Researcher: The target is a PadR family transcriptional regulator from a Candidatus Bathyarchaeota archaeon.

Target sequence: MVKNFVYAFIRGLNKPIILWLLYIKPRSGYELMKEFTKLTGQKLKPGIVYPFLHHLEKGGFTVSKWIEKGKRKIKYYSLTKKGENLLDRIRNFFSMPIKELITDMLAEKGEIN

Starting minibinder: MTKRELDQLLMKLIRLSRRALRKAQRYLARDQRKAREEGSQYAADQADITAIAIRVIQSYIGALQEIRRRLAAM

Predicted structure:
Amino acid sequence: MVKNFVYAFIRGLNKPIILWLLYIKPRSGYELMKEFTKLTGQKLKPGIVYPFLHHLEKGGFTVSKWIEKGKRKIKYYSLTKKGENLLDRIRNFFSMPIKELITDMLAEKGEIN
Amino acid sequence: MTKRELDQLLMKLIRLSRRALRKAQRYLARDQRKAREEGSQYAADQADITAIAIRVIQSYIGALQEIRRRLAAM
Repeated sequence: MVKNFVYAFIRGLNKPIILWLLYIKPRSGYELMKEFTKLTGQKLKPGIVYPFLHHLEKGGFTVSKWIEKGKRKIKYYSLTKKGENLLDRIRNFFSMPIKELITDMLAEKGEIN
Repeated sequence: MTKRELDQLLMKLIRLSRRALRKAQRYLARDQRKAREEGSQYAADQADITAIAIRVIQSYIGALQEIRRRLAAM
């Protein structure tokens, strides 16, 4: 019961979490989905991730690079300075009142902040 | 924490988030005007940043409202 509410809350944070994961290091869409699930216990759908990544790249918030890995090429995304500024803007939105709520109710790891 | 207390906290978060959304919408309109009228790339970049932030805030508010609906059904 409590987990279902936590999962719904985390689903509303999927785009900030994607930006934060890209801030930590360059990642593919597959790695973003894998890390999101590892972090949150929630499945992040390709239909959420890839349109957002394409929108970010179109706006200059990310750049991408194809890297050969075994038998395939994998597209990796990195935040630009503009993308870091976007993340900072979103962090400011989630400031004191949201931190207080999360601290009281959820006890989440720092990776969600 | 009780169901009522959680709902009150969710209502407070929604109210604060809507206030931030209105502020972001005003910034977006201002920066879009400056980009058109002055040809400012800085204002255009700020508008792009704010537009995405607005979409993120809207998604977050929607998630909070969904939690409240599920809580009310209990």

Modeller: All structures and effects on binding here are computed predictions, not measurements.

Researcher: With the starting binder as our template, what is the net effect of swapping its Ile49 to Gln and Ile67 to Arg?

Modeller: A predicted loss in binding, so the template stays. Ile49 lies against target Phe61, Lys82, Asn85, Leu86 and Arg89, and Ile67 against target Phe5, Ala8 and Phe9. Polar replacements may suit these greasy patches poorly, but the variant has no reliable modelled placement to inspect.

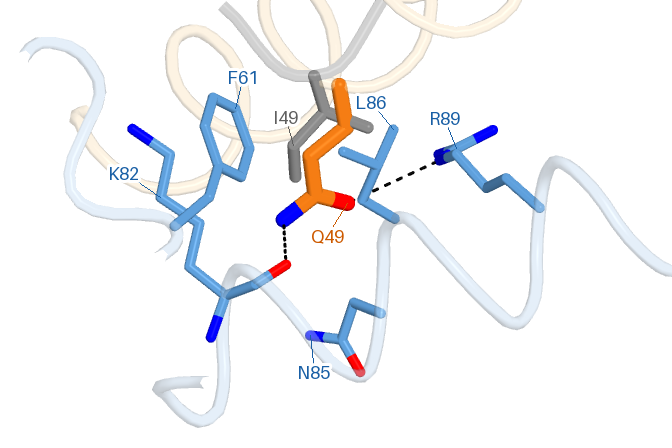
Binder Ile49 to Gln, with the old side chain gray, the new one orange, and target residues including Phe61 and Leu86 blue. In every panel, a dashed line is a polar contact in that particular model; the discussion ignores those that don't recur across predictions.

Researcher: Does Ala53 to Leu make a better or worse binder?

Modeller: A far better one, by prediction, and it becomes the template. On the binder's second helix, alanine hardly reaches target Leu86, Arg89 and Ile90. Leucine settles against the latter two, probably filling a gap, although a few contacts elsewhere drop away.

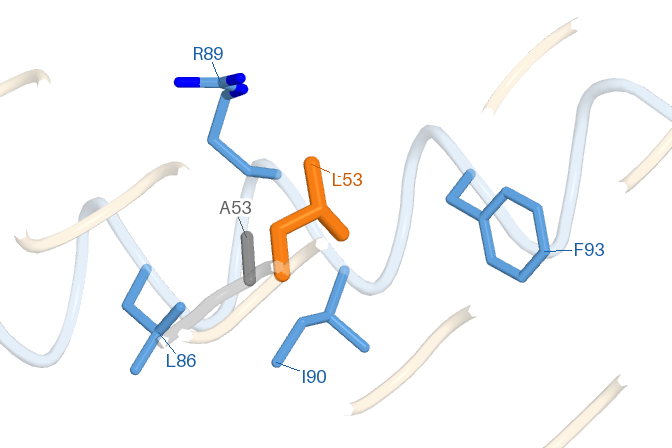
Binder Ala53 to Leu beside target Leu86, Arg89, Ile90 and Phe93.

Researcher: Do Leu53 to Tyr and Arg55 to Ile raise, lower or preserve binding?

Modeller: They should preserve it, by prediction, and neither is kept. Tyr53 adds target Phe93 to leucine's contacts, and Ile55 meets target Lys15 where arginine has no stable partner. The extra contacts bring no evident benefit.

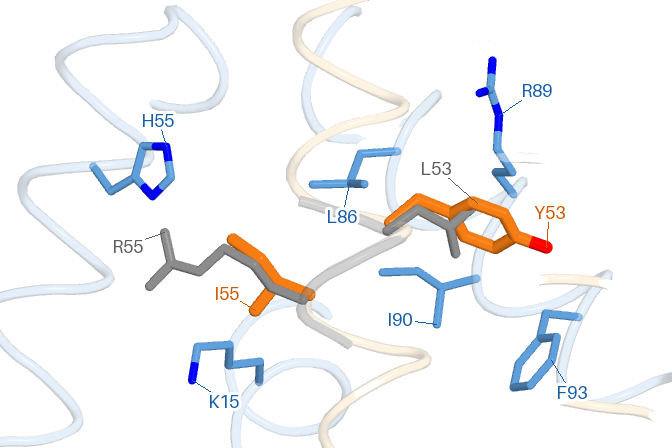
Binder Leu53 to Tyr and Arg55 to Ile near target Lys15, Arg89, Ile90 and Phe93.

Researcher: Does the binder gain or lose affinity with Lys12 to Arg and Ile49 to Glu?

Modeller: It loses predicted affinity, so both are dropped. Arg12 keeps lysine's contacts with target Leu101 and Asp104 and adds a salt bridge to Glu108. Glu49 pairs with target Arg89 but leaves Leu86. A charge in that hydrophobic patch may cost more than the bridges repay, though neither swap is isolated.

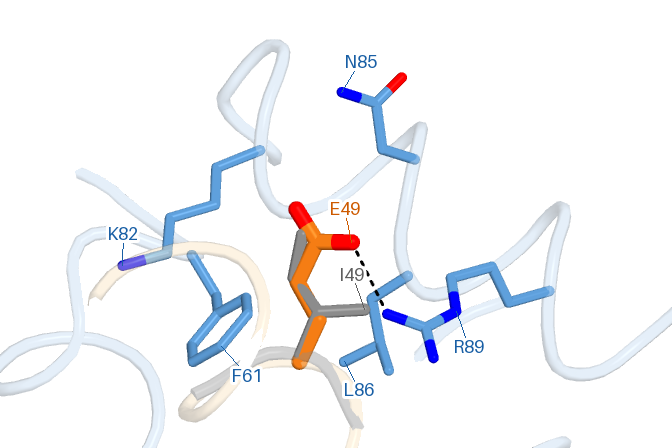
Binder Ile49 to Glu among target Phe61, Lys82, Leu86 and Arg89.

Researcher: Does Leu16 to Tyr, on the binder's first helix, favour binding or disfavour it?

Modeller: Neither, the prediction suggests, so leucine stays. It touches target Pro97 and Glu100, whereas tyrosine touches Phe93, Met96 and Pro97 and hydrogen-bonds to the Phe93 backbone. Losses elsewhere, including binder Arg19's salt bridge to target Glu100, may offset that.

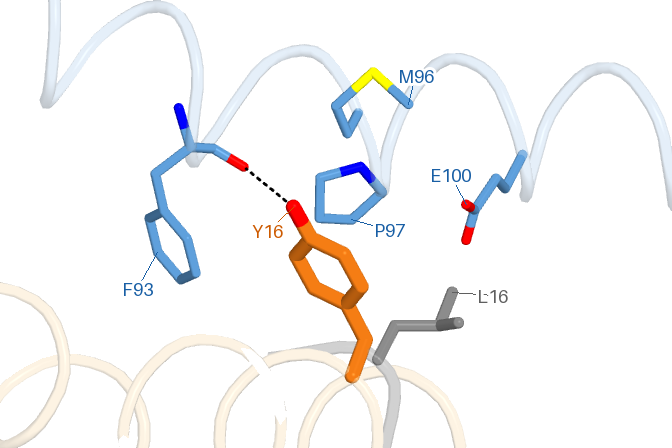
Binder Leu16 to Tyr beside target Phe93, Met96, Pro97 and Glu100.

Researcher: Which binds more tightly, the template or a variant with Ala20 to Phe and Arg55 to Gln?

Modeller: They are modelled as equivalent, and the template stands. Phe20 extends alanine's contact with target Phe93 to Met96 and Pro97, while Gln55 gains a hydrogen bond to target Lys15. The contacts don't explain the lack of gain.

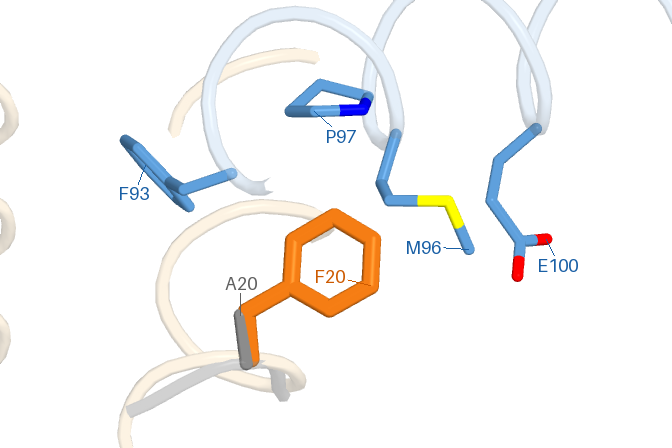
Binder Ala20 to Phe near target Phe93, Met96 and Pro97.

Researcher: What is the net effect of Ala24 to Asn with Arg70 to Met?

Modeller: A predicted gain in binding, and both enter the template. Asn24 hydrogen-bonds to target Arg89, where alanine has no lasting contact. Met70 gives up arginine's hydrogen bonds to target Asn4 but still rests on Asn4 and Phe5, perhaps suiting the aromatic ring better. Either swap could be responsible.

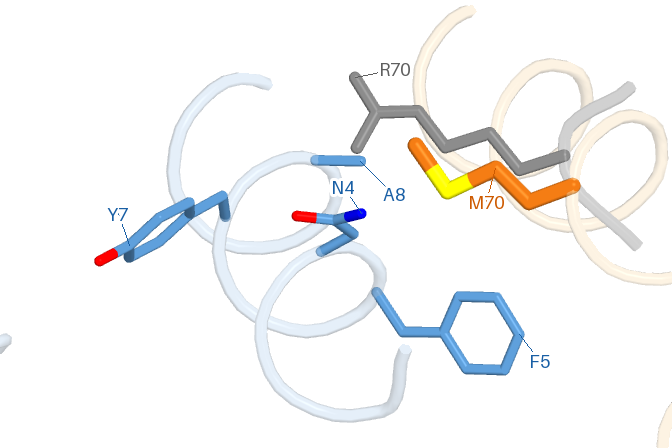
Binder Arg70 to Met beside target Asn4, Phe5, Tyr7 and Ala8.

Researcher: Is the binder better or worse with Arg55 to Val and Ser59 to Asp?

Modeller: Better, as computed, so both are carried forward. Val55 gains contact with target Lys15. Ser59 only grazes target Gly12, while aspartate sits against it and forms a salt bridge with Lys15. Removing a positive charge and adding a negative one plausibly suits that lysine.

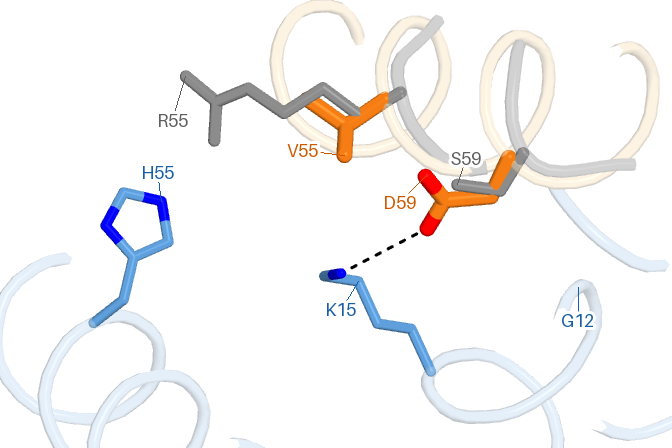
Binder Ser59 to Asp and Arg55 to Val near target Gly12, Lys15 and His55.

Researcher: Is binding raised, lowered or preserved by Met70 to Leu and Met74 to Ala?

Modeller: Preserved in the prediction, and the template keeps both methionines. Leu70 covers the same target residues, Asn4 and Phe5. At the binder's tail, Ala74 retains target Met1 but loses Phe5, apparently at little cost.

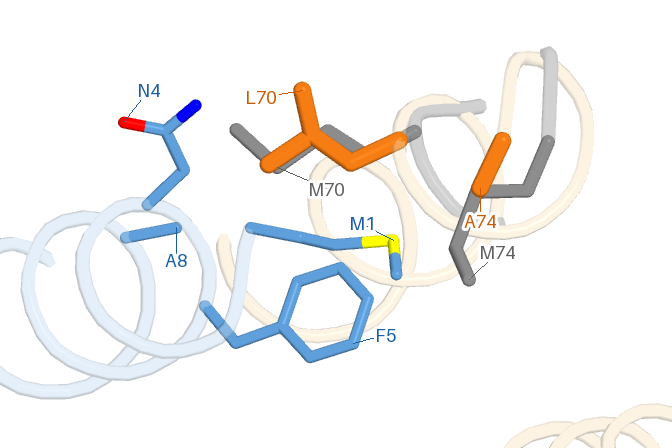
Binder Met70 to Leu and Met74 to Ala beside target Met1, Asn4 and Phe5.

Researcher: Is affinity gained or lost with Asp59 to Val and Ile67 to Ser?

Modeller: Modelled affinity is lost, so neither stays. Val59 still touches target Gly12 but cannot pair with Lys15, and Ser67 keeps target Phe5 but loses Phe9. Either loss could matter, and new contacts from other binder residues to those rings don't seem to compensate.

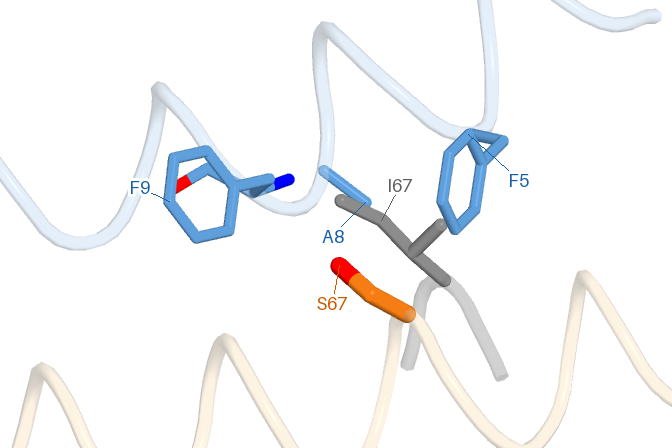
Binder Ile67 to Ser beside target Phe5, Ala8 and Phe9.

Researcher: Do Leu9 to Trp and Ile67 to Val favour or disfavour binding?

Modeller: Neither, as modelled, leaving the template unchanged. Trp9 loses leucine's contact with target Leu101. Val67 keeps target Phe5 but lets go of Phe9, which binder Leu64 picks up. Serine shows the same pattern in the previous round, so that setback may reflect its polarity or the swap at 59.

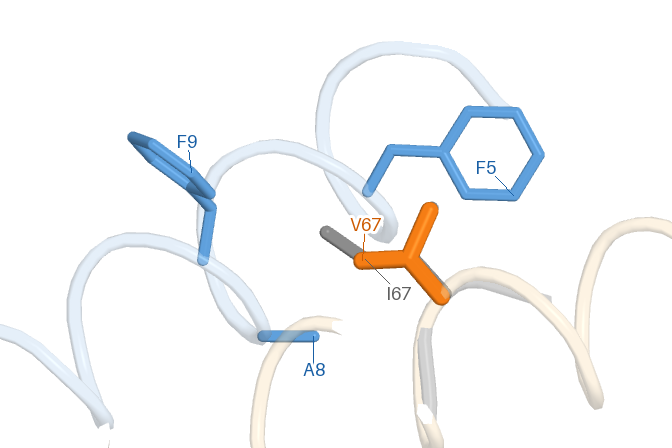
Binder Ile67 to Val beside target Phe5, Ala8 and Phe9.

Researcher: Compare the template with a variant carrying Gln46 to Tyr and Ile57 to Asp. Which binds more tightly?

Modeller: The template, by a large predicted margin, so it stays. Tyr46 keeps glutamine's hydrogen bond to target Arg89 and also leans against it. Asp57 still meets target Phe93, while binder Ser17 loses that ring. Burying a charge in place of isoleucine is the likelier culprit, though the swaps aren't separated.

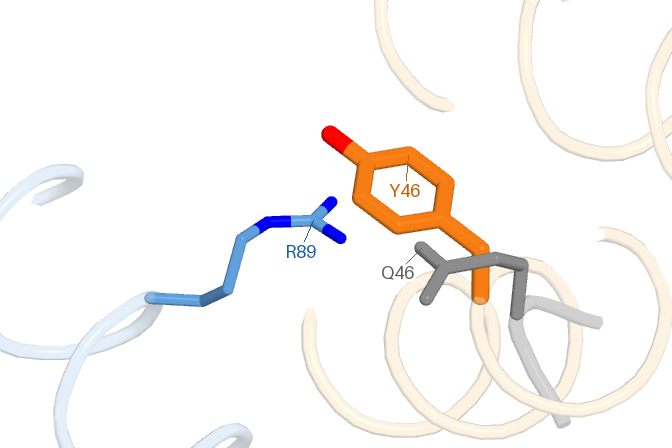
Binder Gln46 to Tyr beside target Arg89.

Researcher: What net effect comes from Tyr27 to Met and Val55 to Ala?

Modeller: None is predicted, and neither is adopted. Both side chains at 27 merely brush target Arg89. Ala55 loses target Lys15, but binder Val56 takes up that contact, so valine at 55 looks dispensable.

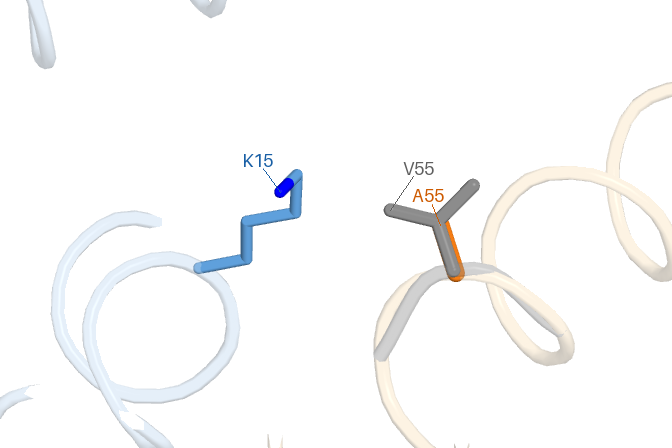
Binder Val55 to Ala beside target Lys15.

Researcher: Do Asp59 to Glu and Met70 to Leu make a better or worse binder?

Modeller: It is expected to stay comparable, so the template holds. Glu59 leaves target Gly12 but maintains the salt bridge to Lys15, and Leu70 again matches methionine's contacts with target Asn4 and Phe5.

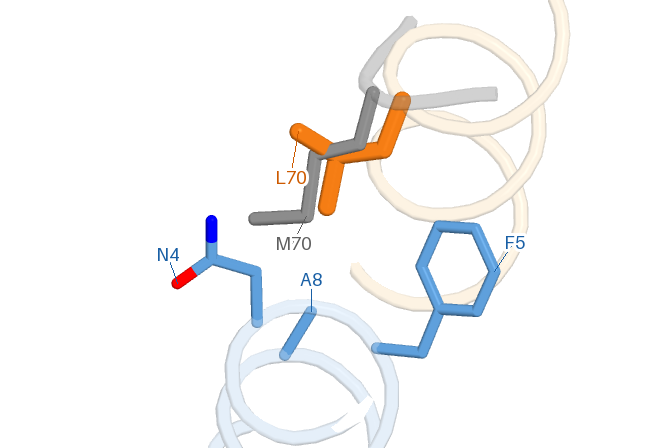
Binder Met70 to Leu near target Asn4, Phe5 and Ala8.

Researcher: Does Ile52 to Val with Asp59 to Glu raise, lower or preserve binding?

Modeller: It preserves computed binding, and neither is kept. The shorter Val52 loses target His55 but holds Phe61 and Leu86, which may matter more. Glu59 again pairs with target Lys15.

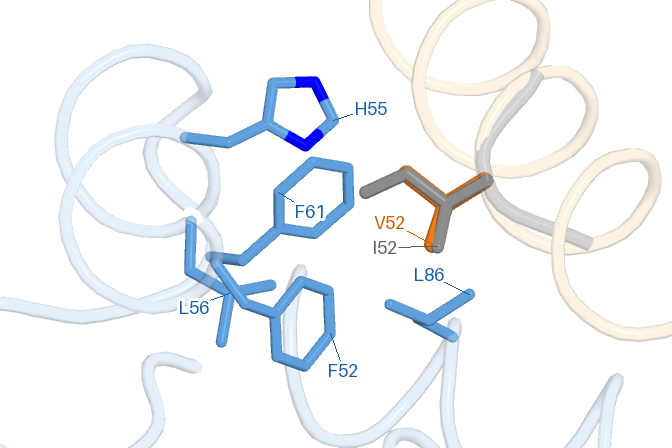
Binder Ile52 to Val among target His55, Phe61 and Leu86.

Researcher: Does Asp59 to Gln alone gain or lose affinity?

Modeller: Neither; predicted affinity is conserved, and aspartate stays. Glutamine leaves target Gly12 and trades the Lys15 salt bridge for a hydrogen bond, suggesting that a neutral polar partner is enough.

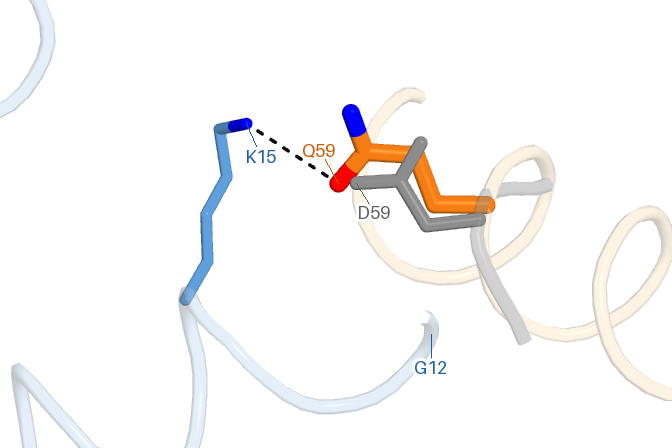
Binder Asp59 to Gln beside target Gly12 and Lys15.

Researcher: Which design ranks best overall?

Modeller: The template carrying Ala24 to Asn, Ala53 to Leu, Arg55 to Val, Ser59 to Asp and Arg70 to Met. It is predicted to bind far better than the start, with a confidently modelled interface.

Its sequence: MTKRELDQLLMKLIRLSRRALRKNQRYLARDQRKAREEGSQYAADQADITAILIVVIQDYIGALQEIRRMLAAM

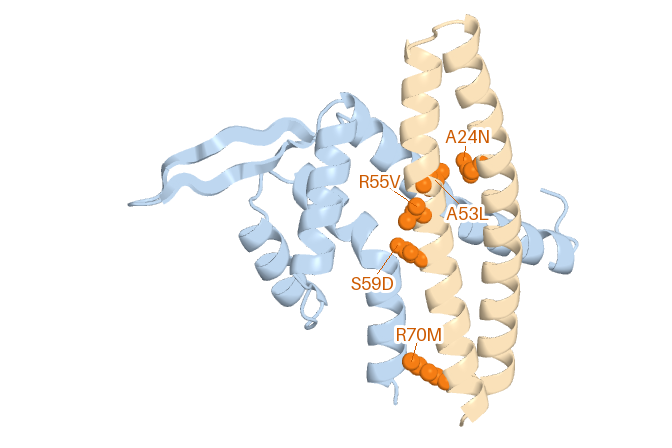
The final complex, with the target pale blue, the binder pale orange and side chains that differ from the start as orange spheres.

Researcher: What does this target want from a binder?

Modeller: The predictions favour a hydrophobic face along the binder's second helix. Ile49 and Ile or Val at 52 cover target Phe61 and Leu86, while binder Val56, Ile57 and Tyr60 cover the patch around target Phe93 and Phe94. The clearest single gain is leucine at 53, large enough to reach target Arg89 and Ile90. Near target Phe5, the binder does well with Ile or Val at 67 and Met or Leu at 70.

Around that face, they favour polar partners for the target's positive charges: Asp, Glu or Gln at 59 for Lys15, and possibly Asn24 for Arg89. They argue against polar or charged residues at binder positions 49, 57 and 67, and valine at 59, although all those warnings come from paired swaps. Extra aromatic bulk at 9, 16 or 20 brings no evident reward.